# Reading a nanobody interface, side chain by side chain

The target is a bacterial carboxypeptidase regulatory-like domain-containing protein.

Target sequence: MLVNTLRLFTLSATLFAALITSCAPKDAPVYRFKIKVVAINEDGEPIALQNATVRATAPVVNAIPDFEGRSGVDGIVRDADGNDIFQYGLPAVLQITAQKGGNPPVVFGCSYLKLVPDSTATVEIVVQPYVEGVSGC

Starting nanobody, numbered sequentially rather than by an antibody scheme: EVQLVESGGGLVQPGGSLRLSCAASGFTFSSYSMSWVRQAPGKGLEWIGRIRTDGSTKYNPSLQSLVTISRDNSKNTLYLQMNSLRAEDTATYYCARINIEVNYFDYWGQGTTVTVSS

In silico complex, binder last:
Amino acid sequence: MLVNTLRLFTLSATLFAALITSCAPKDAPVYRFKIKVVAINEDGEPIALQNATVRATAPVVNAIPDFEGRSGVDGIVRDADGNDIFQYGLPAVLQITAQKGGNPPVVFGCSYLKLVPDSTATVEIVVQPYVEGVSGC
Amino acid sequence: EVQLVESGGGLVQPGGSLRLSCAASGFTFSSYSMSWVRQAPGKGLEWIGRIRTDGSTKYNPSLQSLVTISRDNSKNTLYLQMNSLRAEDTATYYCARINIEVNYFDYWGQGTTVTVSS
Repeated sequence: MLVNTLRLFTLSATLFAALITSCAPKDAPVYRFKIKVVAINEDGEPIALQNATVRATAPVVNAIPDFEGRSGVDGIVRDADGNDIFQYGLPAVLQITAQKGGNPPVVFGCSYLKLVPDSTATVEIVVQPYVEGVSGC
Repeated sequence: EVQLVESGGGLVQPGGSLRLSCAASGFTFSSYSMSWVRQAPGKGLEWIGRIRTDGSTKYNPSLQSLVTISRDNSKNTLYLQMNSLRAEDTATYYCARINIEVNYFDYWGQGTTVTVSS
């Protein structure tokens, strides 16, 4: 009686332990991205654009909330805590807009960024003069 | 308010020449560097060149033998002379103003379309 009960208890504990350990997940892929904003100078060369407002949205319903950041003196987009590399938990192609100069903006740019698993995707957004009814993605 | 109005586009045969104009208003034209850029259908912007307030020019190296930028400050007008046109020069051409303080474009016009058809 006691031996059979101990064997049944041992089998149950092993089964539960196996279920717990067999479900230990691998880390899911992480999708990182980094954004730089530039304008074109008088010589046709890209220069960093400071204080641009940048928004990234995914085209998929129920994607993460809209990202919003601001470019620094080096054109690199950072969040309020100063982070310049952002994470997303799903594969996506982000629509990224950059603008500066109010509403309507003076300059506007749009690009798409495909996220790569376990890597940092990078994009350089080139802004151009805003034209109402024309500028957009 | 700032306005830039491009004109002079149209249909031209390969090897032909065309002069584009840009009428500027709403700002002191003689105080600004000005530029020409173009965009072919389905392609990105291509910088053509610029002219400073003193008349000095700089061009995209791939285009410099084909184009000449000039300005007439008394008429508030920017010009682009194009020669030896090819089908690849088919594009919408924009004149653009350089923002003096930050050294990038802050206005351009609606564009004028040039079609080079063989």

Every structure and every effect on binding described here is predicted by computation, not measured.

## The CDR3 loop

What does Val102Glu do in the nanobody's CDR3?

Prediction: The variant ranks better than the start and becomes the working design. Valine only grazes target Ile47, whereas glutamate forms a salt bridge with target Lys100, a likely source of the gain. Nearby, binder Phe105 adds a backbone-to-backbone hydrogen bond with target Ile40, and binder Tyr107 settles against target Val106.

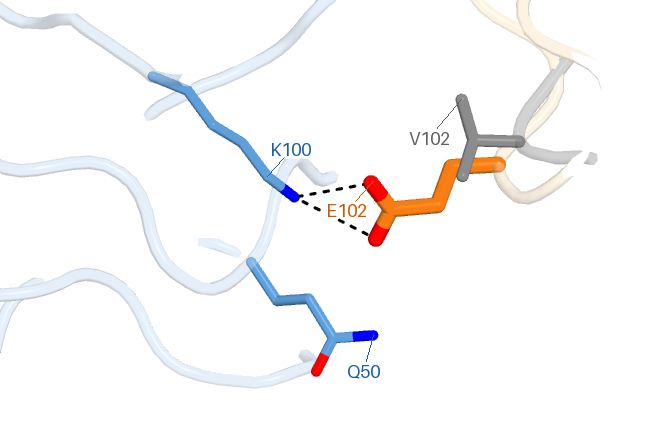
Val102Glu beside target Gln50 and Lys100, with the old side chain in gray, the new one in orange and target residues in blue. Only one of the repeated predictions is pictured each time, with dashes for its possible hydrogen bonds; the text counts only contacts that most of the models share.

How does Asn103Ser fare, one position along?

Prediction: It ranks worse, so asparagine stays. Asn103 rests against target Glu42 and hydrogen bonds to its backbone. Serine makes a backbone-to-backbone bond there but loses the packing, perhaps because it is too short.

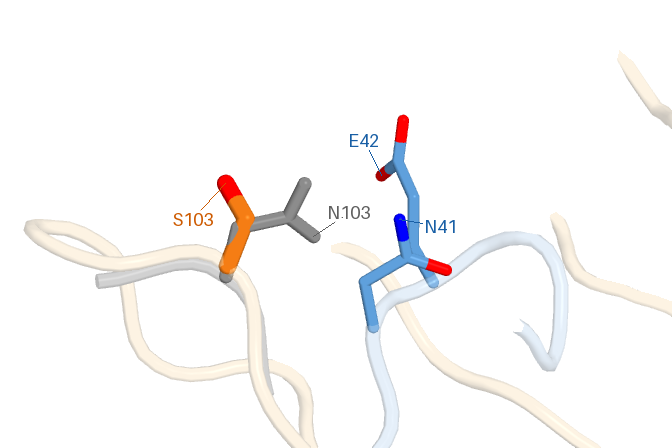
Asn103Ser with target Asn41 and Glu42.

What happens when Tyr104Phe removes a hydroxyl from the loop?

Prediction: The ranking is essentially unchanged, and the working design keeps tyrosine. Either ring lies against target Ala39, Leu49 and Val107, which suggests that this hydrophobic patch has little use for the hydroxyl. Elsewhere, binder Ser33 gains a hydrogen bond to target Glu42.

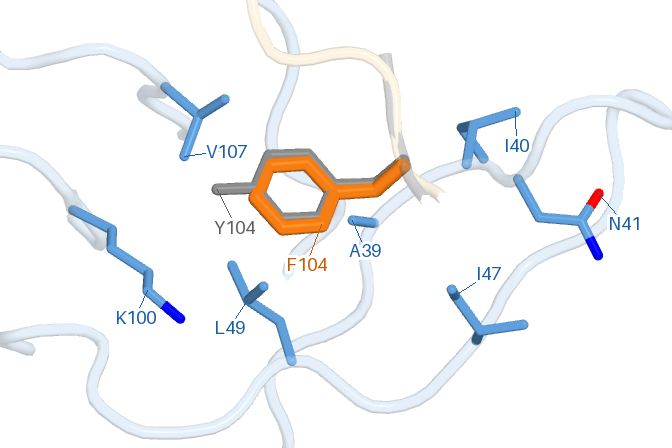
Tyr104Phe among target Ala39, Ile40, Asn41, Ile47, Leu49, Lys100 and Val107.

What comes of trading charge for a flexible hydrophobic chain with Asp106Met?

Prediction: The change is computed to be about neutral and is not kept. Aspartate skims target Val106, Val107 and Pro129, while methionine packs against Val106. Binder Ser33, Tyr104 and Phe105 gain contacts too, but binder Tyr107 leaves target Val106 and binder Lys58 loses its salt bridge to target Asp43. The gains and losses may cancel.

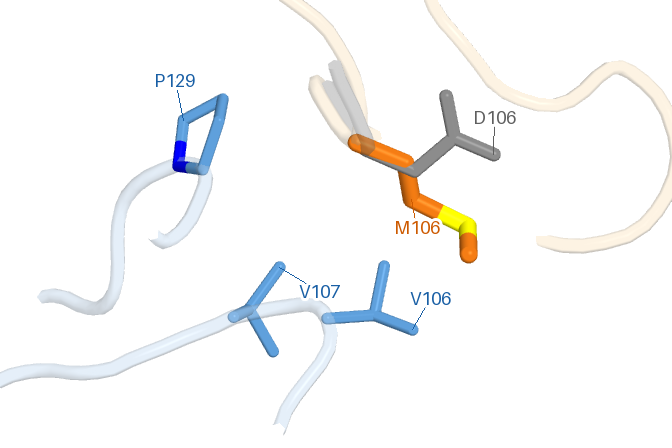
Asp106Met facing target Val106, Val107 and Pro129.

How does the loop respond to Asn103Thr?

Prediction: This step ranks far worse and is set aside. Asparagine has a defined place against target Glu42, but the variant cannot be placed reliably on the target. Threonine's branch near the backbone might disturb the loop, though there are no dependable contacts to confirm it.

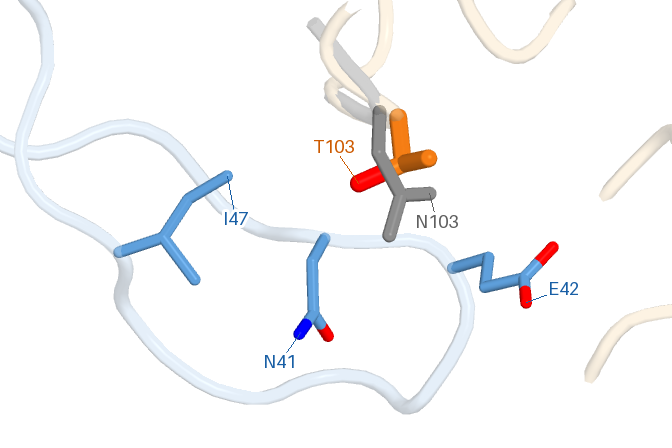
Asn103Thr near target Asn41, Glu42 and Ile47.

What happens when Phe105Tyr adds a hydroxyl to the loop?

Prediction: Binding is predicted to be much weaker, so phenylalanine remains. Its ring contacts target Ile40 and Pro129, and its backbone bonds to that of Ile40. The tyrosine variant yields no trustworthy bound arrangement, so a poorly accommodated hydroxyl is only a guess at the cause.

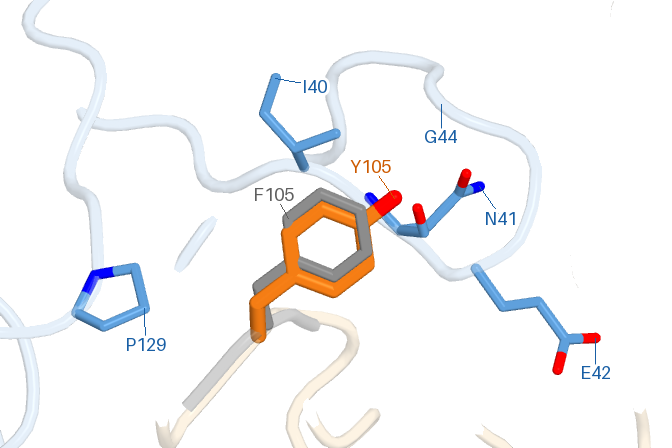
Phe105Tyr laid onto the earlier design's pose, with target Ile40, Asn41, Glu42, Gly44 and Pro129.

What about Asn103Gln, the same amide on a longer chain?

Prediction: It is computed to be strongly unfavorable and is dropped. Glutamine loses asparagine's hydrogen bond and packing with target Glu42, and merely brushes that residue and its surroundings. The extra length probably misplaces the amide. A new salt bridge from binder Arg50 to target Glu42 does not make up the difference.

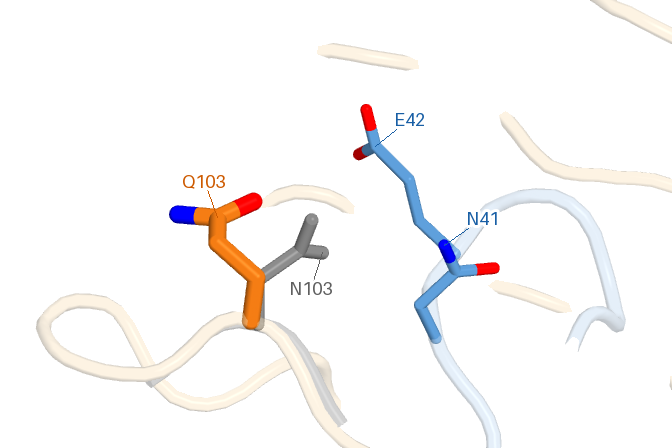
Asn103Gln alongside target Asn41 and Glu42.

## CDR1 and the end of CDR3

What does Ser33Asn do in CDR1?

Prediction: The nanobody is predicted to bind more tightly, and Asn33 joins Glu102 in the working design. Serine hardly reaches target Glu42 in the preceding design, while asparagine hydrogen bonds to it. Binder Arg50 also gains a salt bridge to that glutamate, so the benefit may come from surrounding the acid more fully with polar partners.

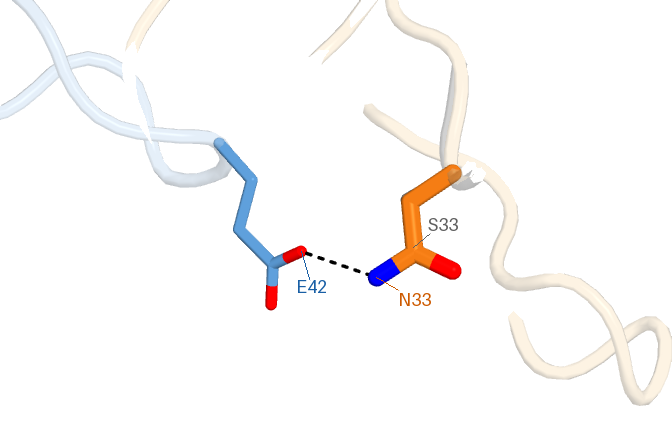
Ser33Asn next to target Glu42.

How does a branched hydrophobic residue fare in CDR3, with Asp106Ile?

Prediction: The design ranks worse, and aspartate is retained. Isoleucine turns a glancing contact with target Val106 into packing, and binder Tyr104 and Phe105 add contacts. However, binder Tyr107 comes off target Val106, and binder Arg50 loses its bridge to target Glu42. As with methionine, local packing seems to come at a price elsewhere.

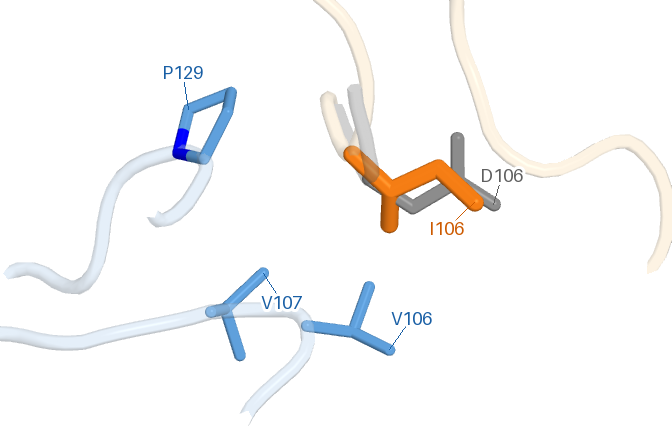
Asp106Ile with target Val106, Val107 and Pro129.

What is the effect of Ser35Glu in CDR1?

Prediction: The computed effect is very unfavorable, and the change is discarded. Serine has only marginal contact with target Glu42, and glutamate does little more than brush Asn41 and Glu42. These contacts do not explain so large a drop, although a bigger, negative side chain near a target acid is a plausible liability.

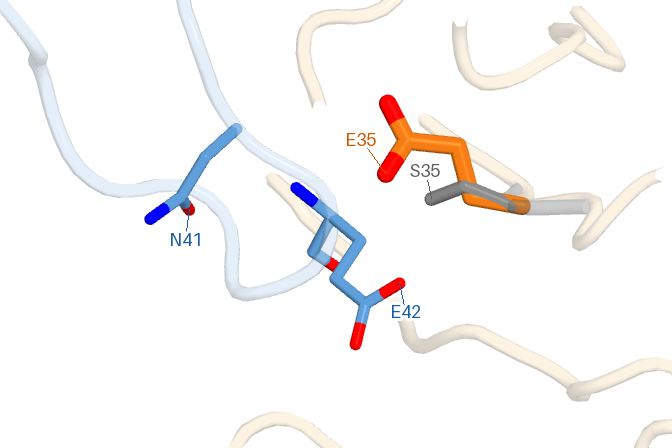
Ser35Glu near target Asn41 and Glu42.

## CDR2 and its neighbors

What happens when Asn33Lys in CDR1 is combined with Arg50Asn in CDR2?

Prediction: The pair ranks far worse, and neither change is carried forward. Lys33 replaces a hydrogen bond to target Glu42 with packing and a salt bridge. Meanwhile, Arg50's packing on Glu42 and its bridges to target Glu42 and Asp43 give way to hydrogen bonds with the Glu42 backbone and Asp43. The relocated positive charge may serve these acids less well, but the two changes cannot be judged separately.

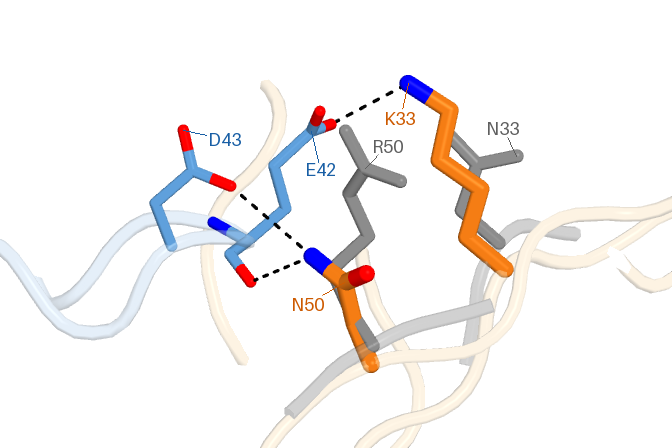
Asn33Lys and Arg50Asn around target Glu42 and Asp43.

Where does Lys58Ser leave the design?

Prediction: It is expected to bind more weakly, so lysine stays. Lys58 lies along target Asp43 and forms a salt bridge with it, while serine scarcely makes contact. Both reach and charge are lost, which probably accounts for the decline.

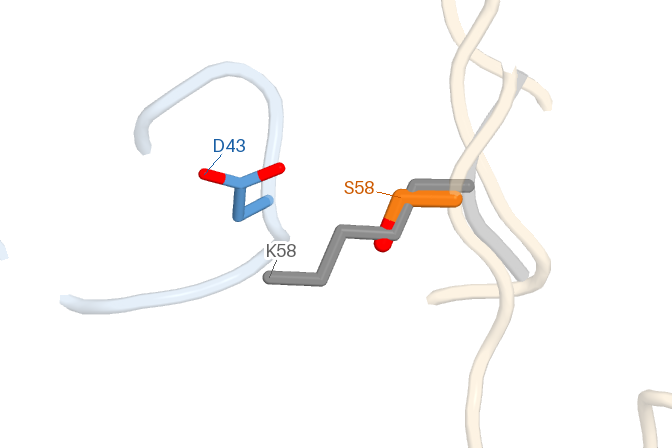
Lys58Ser opposite target Asp43.

And what of Arg52His, in the same loop?

Prediction: This variant ranks much worse and is not adopted. Arg52 forms a salt bridge with target Glu42, whereas the histidine variant's placement is too uncertain to read. Histidine is shorter and mostly uncharged at neutral pH, so it is likely a poor substitute in that ion pair.

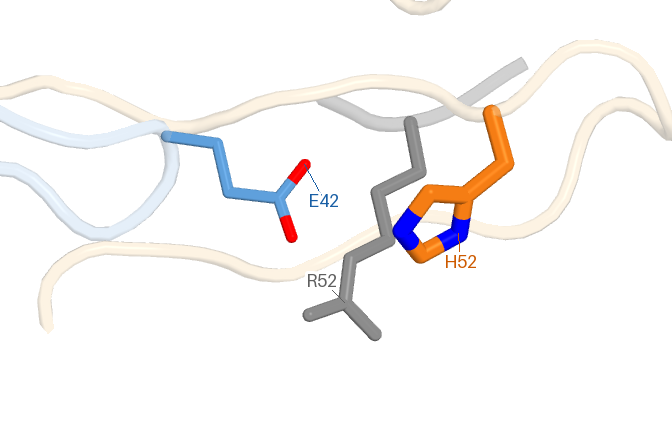
Arg52His with target Glu42.

## The middle of CDR3 and position 35

What follows when Tyr104Val swaps an aromatic side chain for an aliphatic one?

Prediction: Much weaker binding is predicted, and tyrosine keeps its place. Valine still meets target Ala39, but contacts Ile40 and Ile47 instead of Leu49 and Val107. Since phenylalanine preserves both the original contacts and the ranking, a large ring spanning this patch appears to be what matters.

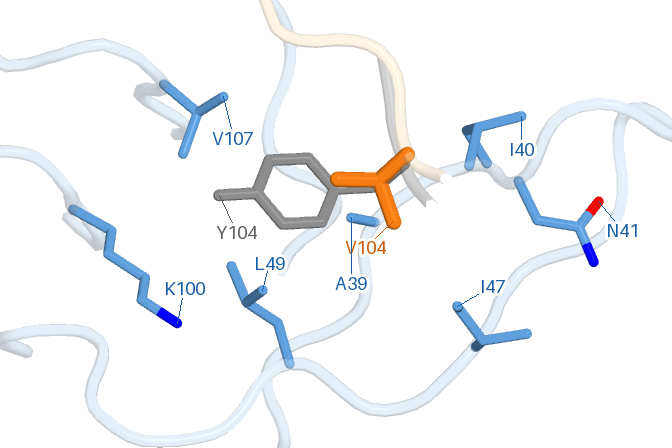
Tyr104Val among target Ala39, Ile40, Asn41, Ile47, Leu49, Lys100 and Val107.

How does Asn103Asp, similar in shape but different in charge, compare?

Prediction: It ranks far worse, leaving the working design as it is. In that design's model, Asn103 now touches target Ile40, Asn41, Glu42 and Ile47 only lightly. Aspartate packs against Glu42 and hydrogen bonds to its backbone, but also brings negative charges close together. Repulsion probably outweighs the closer fit.

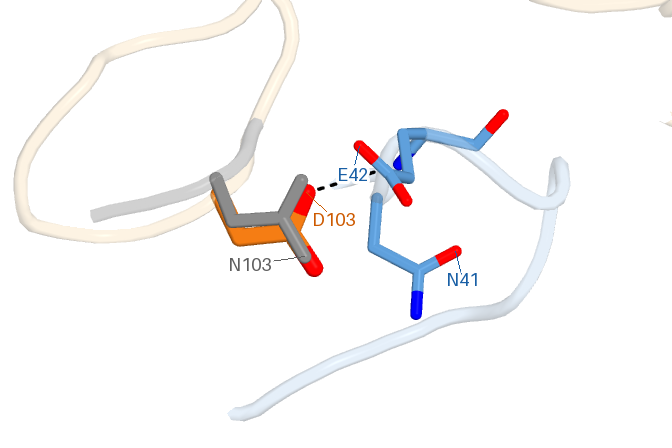
Asn103Asp beside target Asn41 and Glu42.

What do Ser35Gly in CDR1 and Phe105Arg in CDR3 do together?

Prediction: The combination is computed to be favorable, and both changes enter the working design. Glycine gives up serine's faint touch on target Glu42 and has no consistent contact of its own. Arginine preserves phenylalanine's backbone bond to target Ile40 and its packing against Ile40 and Pro129, and adds a hydrogen bond to target Gln128. Its flexible stem may stand in for the ring while placing a polar tip where rigid tyrosine cannot. Glycine could also contribute by making room, so neither change can take the credit alone.

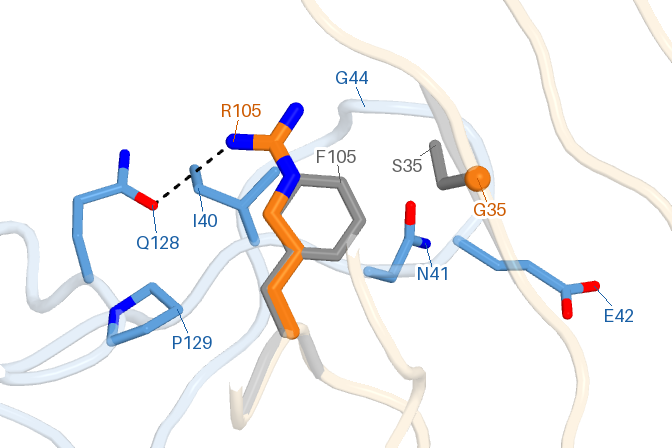
Ser35Gly and Phe105Arg with target Ile40, Asn41, Glu42, Gly44, Gln128 and Pro129.

## The whole interface

The best design of the series carries Ser33Asn, Ser35Gly, Val102Glu and Phe105Arg. It ranks far better than the start, and its interface is modelled with confidence.

Final nanobody: EVQLVESGGGLVQPGGSLRLSCAASGFTFSSYNMGWVRQAPGKGLEWIGRIRTDGSTKYNPSLQSLVTISRDNSKNTLYLQMNSLRAEDTATYYCARINIEENYRDYWGQGTTVTVSS

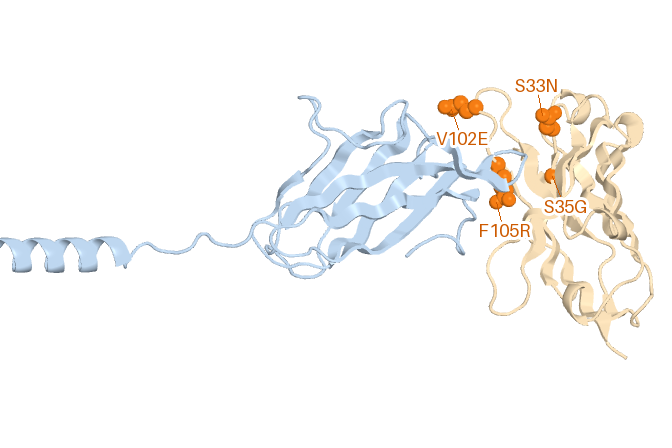
The final complex, with the target in pale blue, the binder in pale orange and side chains that differ from the start as orange spheres.

The predictions favor a binder that surrounds target Glu42 and Asp43 with long, positive side chains and hydrogen bond donors. Binder Arg50, Arg52 and Lys58 supply the salt bridges and Asn33 a hydrogen bond, while framework Trp47 packs against both acids and bonds to the Glu42 backbone. Binder Ile98 and Asn103 also rest against that glutamate, and asparagine outranks every alternative tried at 103. A negative charge is favored at binder position 102, within reach of target Lys100.

On the nonpolar surfaces, the predictions favor an aromatic ring at binder position 104, covering target Ala39, Leu49 and Val107. Binder position 105 suits a side chain that packs against target Ile40 and Pro129: phenylalanine, or arginine alongside Gly35. Binder Tyr107 covers target Val106, and binder Trp108 covers target Gln128 and Pro129.

The predictions argue against acids at binder positions 35 and 103, removing CDR2's positive charges, valine at 104 and tyrosine at 105. The hydrophobic residues tried at binder position 106 add local contact without any predicted gain in binding.